# Reading a minibinder's interface with a molybdenum-pterin-binding protein

The starting design is a 79-residue helical minibinder that rests its first and fourth helices and its C-terminal tail on a largely helical face of its target, a putative molybdenum-pterin-binding protein from Thermoproteaceae. Every structure and binding effect described here is computed rather than measured.

Target sequence: MVVRVKTRVWVDKDGQEIIGPGIYNILKALEETGSIASAARKLGYSYKFIWTYIKKLEDVLGVPLVESRRGGKERGVSELTEVGKLLLSYYENMNKEVEQVVRAWEGKFTELLSHLDQYVSKPSREEEEIPYYEEE

Starting binder sequence: MNFTPEEVRELAEAFADFLAFDYGISKEEARRIRRRVRGAEDRQALVLELIEQTFGPKDPGLQRQFWELFPAFLKAPDQ

Folding the sequences together gives this model.
């Protein structure tokens, strides 16, 4: 028996998503590759799509998430700002904690589901299986 | 309608990427949508119909989000 608890976790600001799995992947790819163009290629989206999503997020947050290298005008090179890196770090740390809870509950549901036969109606001629409960 | 042929091409690209990113279709299905629009006799009419058919009955909020995204997509620099 394989029991999996599925989750999707994201952070909203005033009803607008500021980071979730999709935005995390964009920012992570940007951190890893050092350019919006390379991040887009890695993720399989157009440059304009990734650029547009980053700019919409910056508008929601009111702060930049990417910037050109210091003092230079390097086309196609963009670094995450401190806020961009903090969003990645916070989301990663939050998901580590969520994952621990998810694993614990997979164990609890595995225990429940492994004992469902105890709750199936039985023939009246046989001794019923005793219900079997784990600690809640 | 008010879209130039270039804007219609960009609309189809943005729509396909948006579906793959936010709506969860496969990248292969997104490519099929792009090819279908590219081969249509009236590309603008087809892409607008697909947008309405995809979002209208299921998720009007995602349709609104897409239309809010698209003007910025048009203004995005080429690489």
């Amino acid at each position: 028996m394989v029991v999996r608890v599925k989750t999707r976790v994201w952070v909203d600001k005033d009803g607008q998503e500021i980071i979730g799995p999709g935005i995390y992947n964009i920012l992570k790819a940007l951190e890893e590759t050092g350019s919006i163009a390379s991040a887009a290629r890695k993720l399989g989206y157009s440059y304009k799509f990734i650029w547009t999503y980053i700019k919409k997020l910056e508008d929601v947050l009111g702060v930049p998430l990417v910037e050109s290298r210091r003092g230079g005008k390097e086309r196609g090179v963009s670094e995450l700002t401190e806020v961009g890196k903090l969003l990645l770090s916070y989301y990663e740390n939050m998901n580590k904690e969520v994952e621990q809870v998810v694993r614990a509950w997979e164990g609890k549901f595995t225990e429940l589901l492994s004992h469902l036969d105890q709750y199936v109606s039985k023939p009246s001629r046989e001794e019923e299986e005793i219900p079997y409960y784990e600690e809640e | 309608m008010n879209f130039t042929p270039e804007e219609v091409r960009e609309l189809a690209e943005a729509f396909a990427d948006f579906l793959a990113f936010d709506y969860g279709i496969s990248k292969e299905e997104a490519r099929r949508i792009r090819r279908r629009v590219r081969g249509a006799e009236d590309r603008q009419a087809l892409v607008l119909e697909l947008i309405e058919q995809t979002f209208g009955p299921k998720d009007p909020g995602l349709q609104r989000q897409f239309w809010e995204l698209f003007p910025a997509f048009l203004k995005a620099p080429d690489q």

On the binder's first helix, Phe21 sits among the target's Gly22, Ile26, Tyr45, Phe49 and Tyr53. Nearby, Asp17 hydrogen-bonds to target Ser46, and Glu10 forms a salt bridge with target Lys48. Leu69 and Phe73 of the fourth helix lean on target Phe49, and the tail runs past target Trp51 and Tyr47. Each step makes one substitution in the incumbent, the best design so far.

## The tail and the helices around target Tyr53 and Lys56

Step 1. How would you characterise the impact of A76Y, in the binder's tail, on the bound state?

Result: The bound state is predicted to be strongly destabilised. Ala76 lies against target Lys48 and Trp51. The tyrosine variant cannot be placed reliably on the target, so a lack of room for the ring is only an inference.

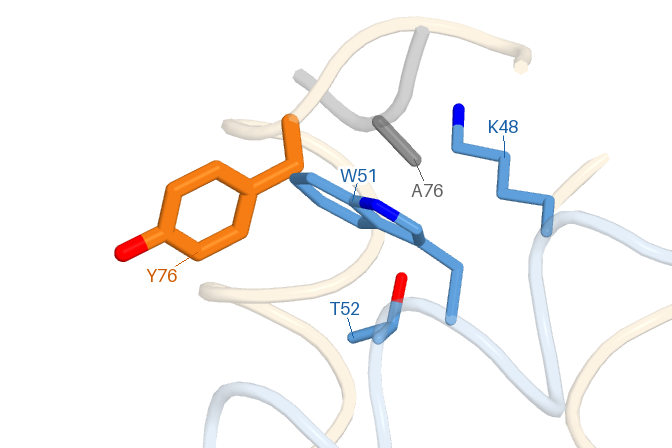
A76Y beside target Lys48, Trp51 and Thr52, with the old side chain gray, the new one orange and target residues blue. In every panel, a dashed line is a polar contact in that particular model; the text follows the consensus of the predictions, so the two can differ.

Step 2. Is the D22H variant, altered on the first helix, going to bind the target worse?

Result: No, it is predicted to bind far better, and it becomes the incumbent. Histidine keeps the aspartate's hydrogen bond to target Tyr53. Elsewhere, binder Ala20 meets target Tyr45, and the backbone of binder Leu74 bonds to target Lys48. Shedding a negative charge may let the binder settle more closely.

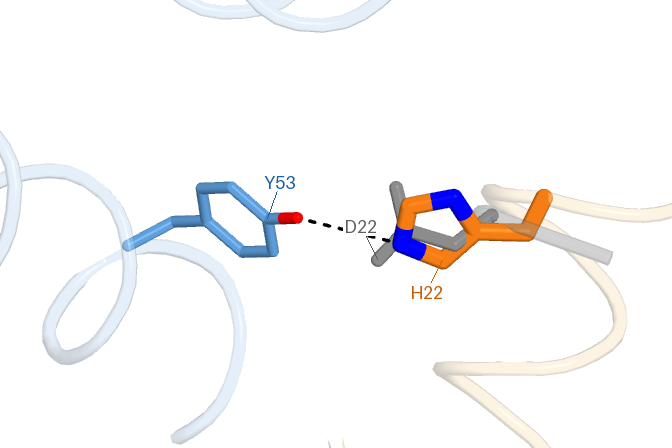
D22H with target Tyr53.

Step 3. What is the expected effect of E68L, on the fourth helix?

Result: It is expected to diminish binding. Glu68 only grazes target Lys56, and leucine finds no lasting partner. Even a loose attraction between opposite charges may be worth keeping.

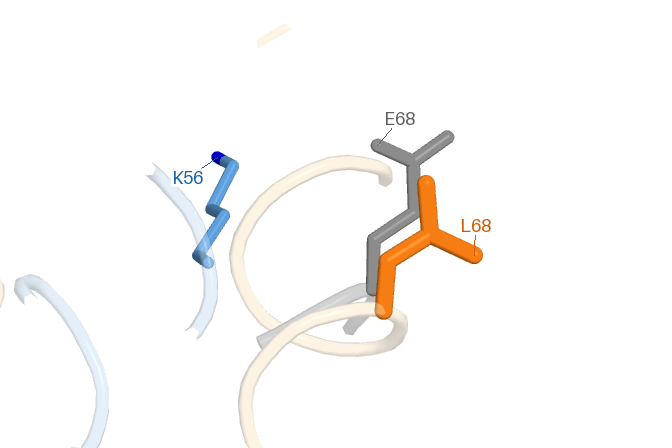
E68L with target Lys56.

Step 4. Is the Q79L variant, changed at the tail's tip, a poorer binder than the incumbent?

Result: Yes, it is predicted to be poorer. Leucine touches target Ala37 and Tyr47, as glutamine does. Binder Phe18 reaches target Phe49 and the backbone of binder Asp78 bonds to target Arg75, while binder Lys27 leaves target Gly44. These shifts do not clearly explain the decline.

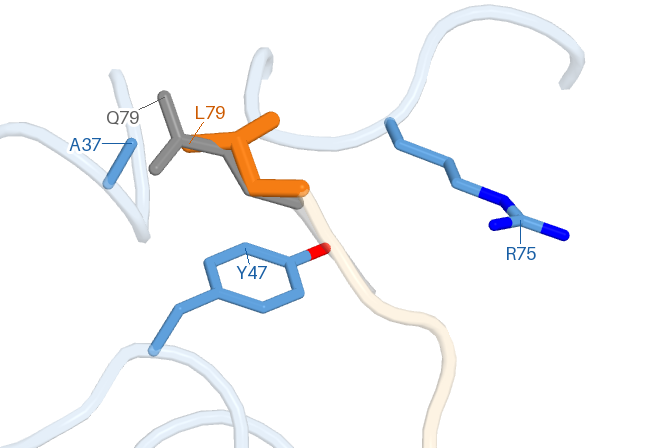
Q79L with target Ala37, Tyr47 and Arg75.

## Around the target's Tyr45 loop and the adjoining helix

Step 5. After A20M, on the first helix, how well does this binder bind?

Result: Better than before, by prediction, so Met20 joins His22 in the incumbent. Like alanine, methionine rests on target Tyr45, but its longer, flexible side chain plausibly covers the ring better. New hydrogen bonds link the backbone of binder Phe21 to that tyrosine and binder Lys27 to the backbone of target Lys42. Binder Phe18 also meets target Phe49.

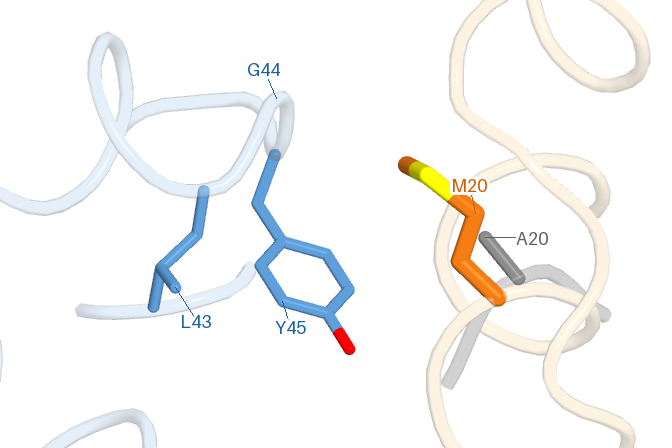
A20M with target Leu43, Gly44 and Tyr45.

Step 6. Put plainly, does E13K, on the first helix, help or harm binding?

Result: It harms predicted binding. Either side chain touches target Ser46, but binder Glu10 stops packing against target Lys48, and the backbone bond from binder Phe21 to target Tyr45 disappears. A positive charge may be unwelcome so near Lys48.

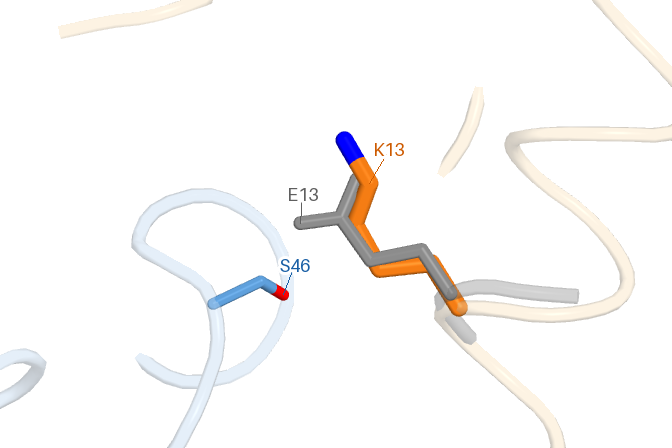
E13K with target Ser46.

Step 7. What impact does A76L, in the tail, have on the bound state?

Result: The modelled bound state is greatly destabilised. Leucine keeps alanine's target neighbours, Lys48 and Trp51, adds Thr52 and makes a backbone hydrogen bond to Lys48. However, binder Pro77 comes away from Trp51. Together with the tyrosine variant, this suggests that bulk at position 76 unseats the tail.

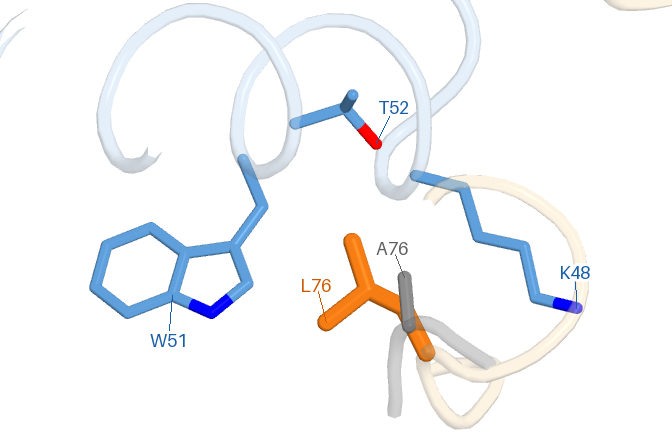
A76L with target Lys48, Trp51 and Thr52.

Step 8. Is the F21L variant, altered at the centre of the interface, going to bind worse?

Result: No, it is predicted to bind better, and Leu21 is carried forward. Leucine keeps the ring's contacts with target Gly22, Ile23, Ile26, Tyr45, Phe49 and Tyr53, and the backbone bond to Tyr45. Binder His22 gains a hydrogen bond to target Glu17, and binder Gln65 gains one to the backbone of target Gly15. In exchange, binder Glu10 loses its packing against target Lys48, and binder Lys27 its bond to target Lys42. The smaller hydrophobe may fit this pocket more easily, letting the binder approach the target's strand.

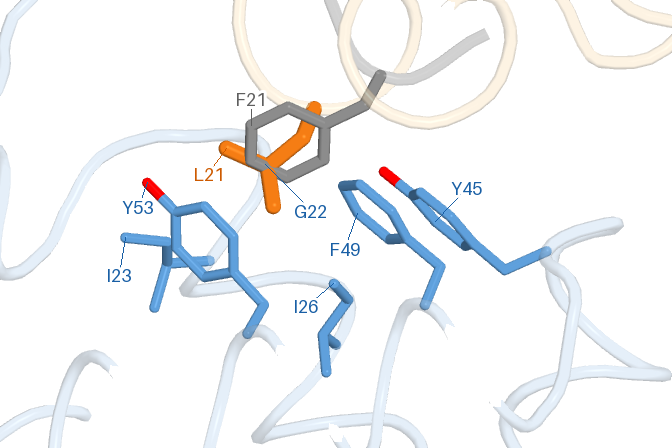
F21L among target Gly22, Ile23, Ile26, Tyr45, Phe49 and Tyr53.

## The fourth helix's edge and the tail's tip

Step 9. In short, what effect is A72Y expected to have?

Result: It is expected to weaken binding. Ala72, on the fourth helix, scarcely reaches target Thr52, whereas tyrosine lies against target Lys55, Lys56 and Asp59 and hydrogen-bonds to the last. Binder His22 and Gln65 gain contacts too, though binder Glu13 leaves target Ser46. The contacts offer no clear cause, but covering charged groups that prefer water can be costly.

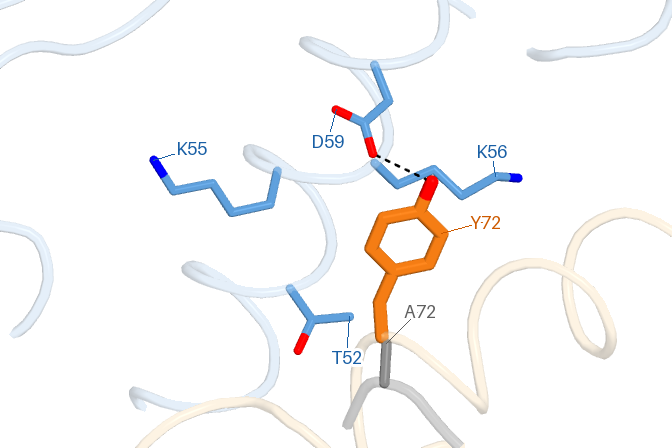
A72Y with target Thr52, Lys55, Lys56 and Asp59.

Step 10. Is the Q79V variant a poorer binder than the incumbent?

Result: No, it is computed to be about equivalent, and the incumbent stands. Valine takes over glutamine's contact with target Tyr47, and binder Asp78 settles against target Lys48, to no evident benefit.

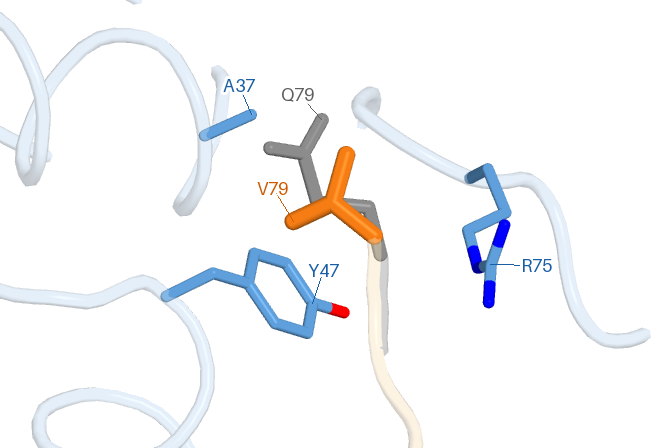
Q79V with target Ala37, Tyr47 and Arg75.

Step 11. After Q79I, how well does the binder bind?

Result: About as well as before, in the prediction, so Gln79 stays. Isoleucine reproduces valine's contacts. None of the hydrophobic replacements tried here improves on glutamine, suggesting that the tip has little to gain from a greasier side chain.

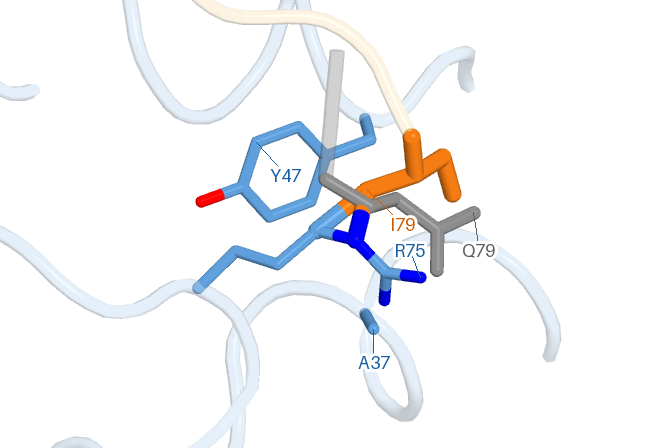
Q79I with target Ala37, Tyr47 and Arg75.

## The rim of the central pocket

Step 12. Does M20R help or harm binding?

Result: It is predicted to harm it. Arginine still lies on target Tyr45 and adds hydrogen bonds to the backbone of target Leu43 and Gly44, while binder Lys27 loses touch with Gly44. Farther off, binder Glu68 forms a salt bridge with target Lys56. The new bonds may not repay the cost of partly burying a charge where methionine offers a nonpolar surface.

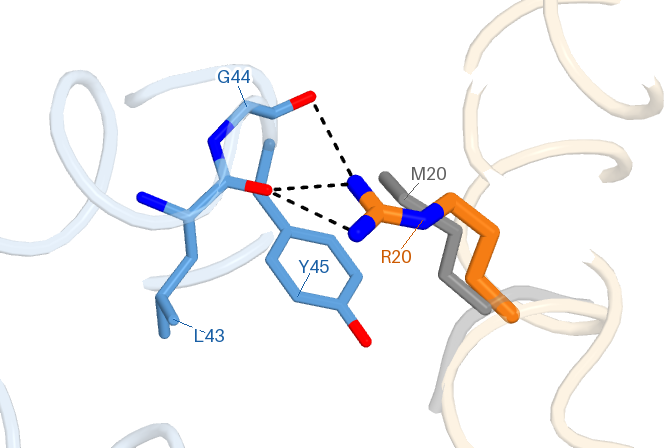
M20R with target Leu43, Gly44 and Tyr45.

Step 13. How would you describe the impact of F73Y, on the fourth helix, on the bound state?

Result: The modelled bound state is essentially unaltered, and Phe73 remains. Both rings press against target Lys48 and Phe49, with a backbone bond to Lys48. The added hydroxyl bonds to target Ser46, a gain perhaps offset by losing the bond between binder Gln65 and target Gly15.

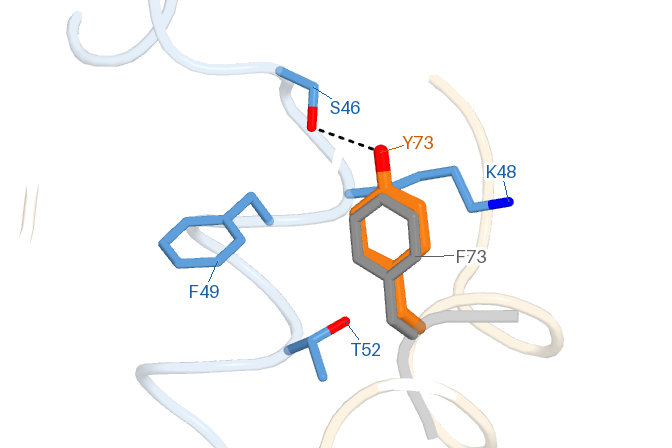
F73Y with target Ser46, Lys48, Phe49 and Thr52.

Step 14. Will the Y23R variant, changed on the first helix, bind the target worse?

Result: No, it is predicted to bind about equally, and Tyr23 is kept. Tyrosine merely brushes target Arg8, and arginine holds no persistent contact, so this position seems to contribute little.

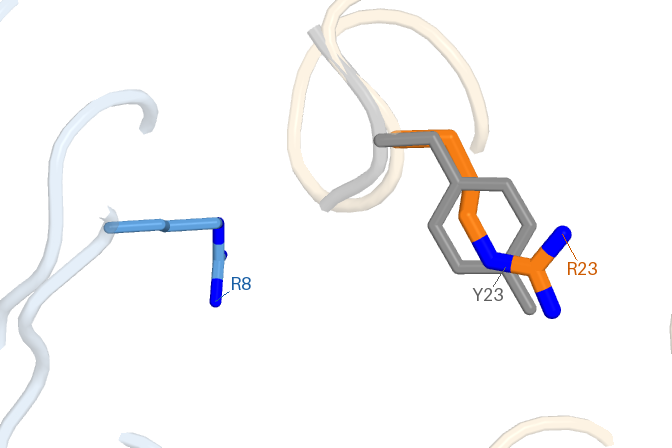
Y23R with target Arg8.

Step 15. What is the expected effect of E13L on binding?

Result: It is expected to have no real effect, and the incumbent is unchanged. Leucine touches target Ser46 just as glutamate does. The negative charge thus seems dispensable, which points to the added positive charge as the trouble with E13K.

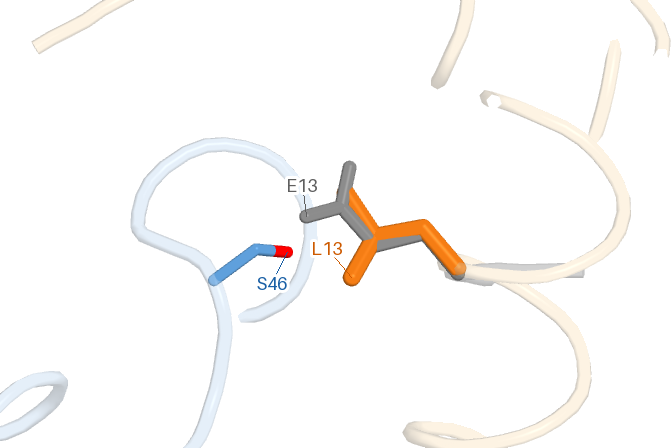
E13L with target Ser46.

## The tail and the pocket's interior

Step 16. Is the P77L variant a poorer binder than the incumbent?

Result: Yes, it is modelled as poorer. Pro77 lies against target Trp51, whereas leucine makes no stable contact, and binder Glu13 also parts from target Ser46. Proline's rigid ring probably both shapes the tail and suits the flat tryptophan.

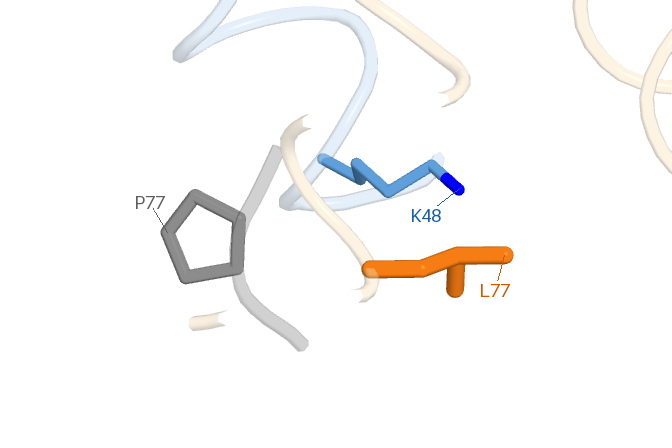
P77L with target Lys48, the old binder overlaid on the new pose.

Step 17. After L21W, how well does the binder hold the target?

Result: Far less well than before, by prediction. Tryptophan touches most of leucine's target partners but loses Ile23 and the backbone bond to Tyr45. Binder His22 loses its bonds to target Glu17 and Tyr53, and binder Gln65 its bond to target Gly15. New contacts from binder Glu10 and Ala76 to target Lys48 do not compensate. With leucine ahead of phenylalanine and well ahead of tryptophan, the pocket appears short of room.

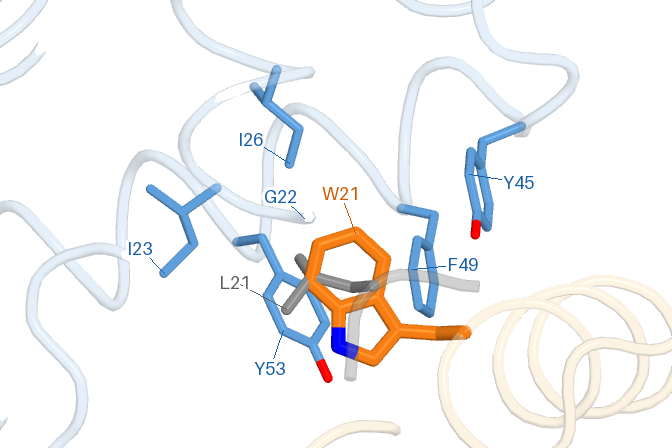
L21W among target Gly22, Ile23, Ile26, Tyr45, Phe49 and Tyr53.

Step 18. Plainly, does D78L, in the tail, help or harm binding?

Result: Neither, really, according to the prediction, so Asp78 stays. Aspartate skims target Tyr47 and Lys48, while leucine rests against Lys48. That contact may be too peripheral to matter.

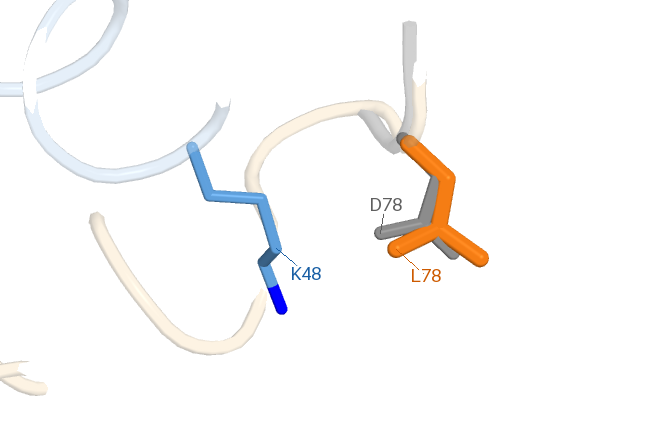
D78L with target Lys48.

## The whole interface

The best design carries D22H, A20M and F21L, and is predicted to bind far better than the start, with a confidently modelled interface.

Final binder sequence: MNFTPEEVRELAEAFADFLMLHYGISKEEARRIRRRVRGAEDRQALVLELIEQTFGPKDPGLQRQFWELFPAFLKAPDQ

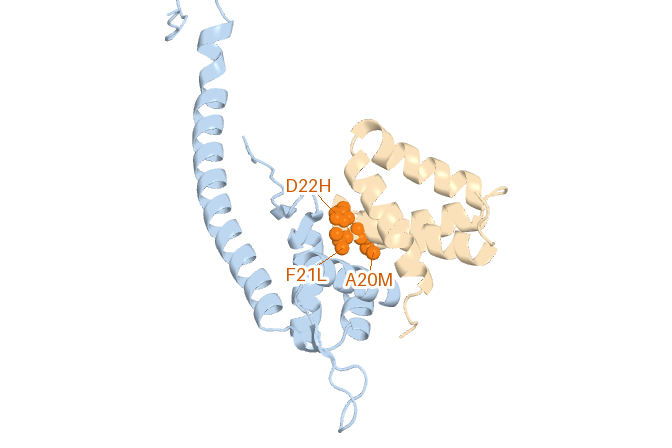
The final complex, with the target pale blue, the binder pale orange and side chains that differ from the start as orange spheres.

The predictions favor a first helix that places a medium-sized hydrophobe, Leu21, in the pocket lined by target Tyr45, Phe49 and Tyr53. Beside it, they prefer a flexible nonpolar Met20 on target Tyr45, and histidine over aspartate at position 22, bonding to target Glu17 and Tyr53. Binder Glu10, Asp17 and Leu69 supply a salt bridge, hydrogen bonds and packing, although no step tests them. Either phenylalanine or tyrosine serves at position 73, against target Lys48 and Phe49, and the tail does best with a small Ala76 and a rigid Pro77 on target Trp51.

Above all, the predictions disfavor bulk at binder position 76 and tryptophan at 21. They also count against positive charge at 13 or 20, tyrosine at 72, and leucine at 68, 77 or 79. Extra contacts at the rim bring no predicted gain in themselves, and this target appears to reward a comfortable fit in and around its aromatic pocket.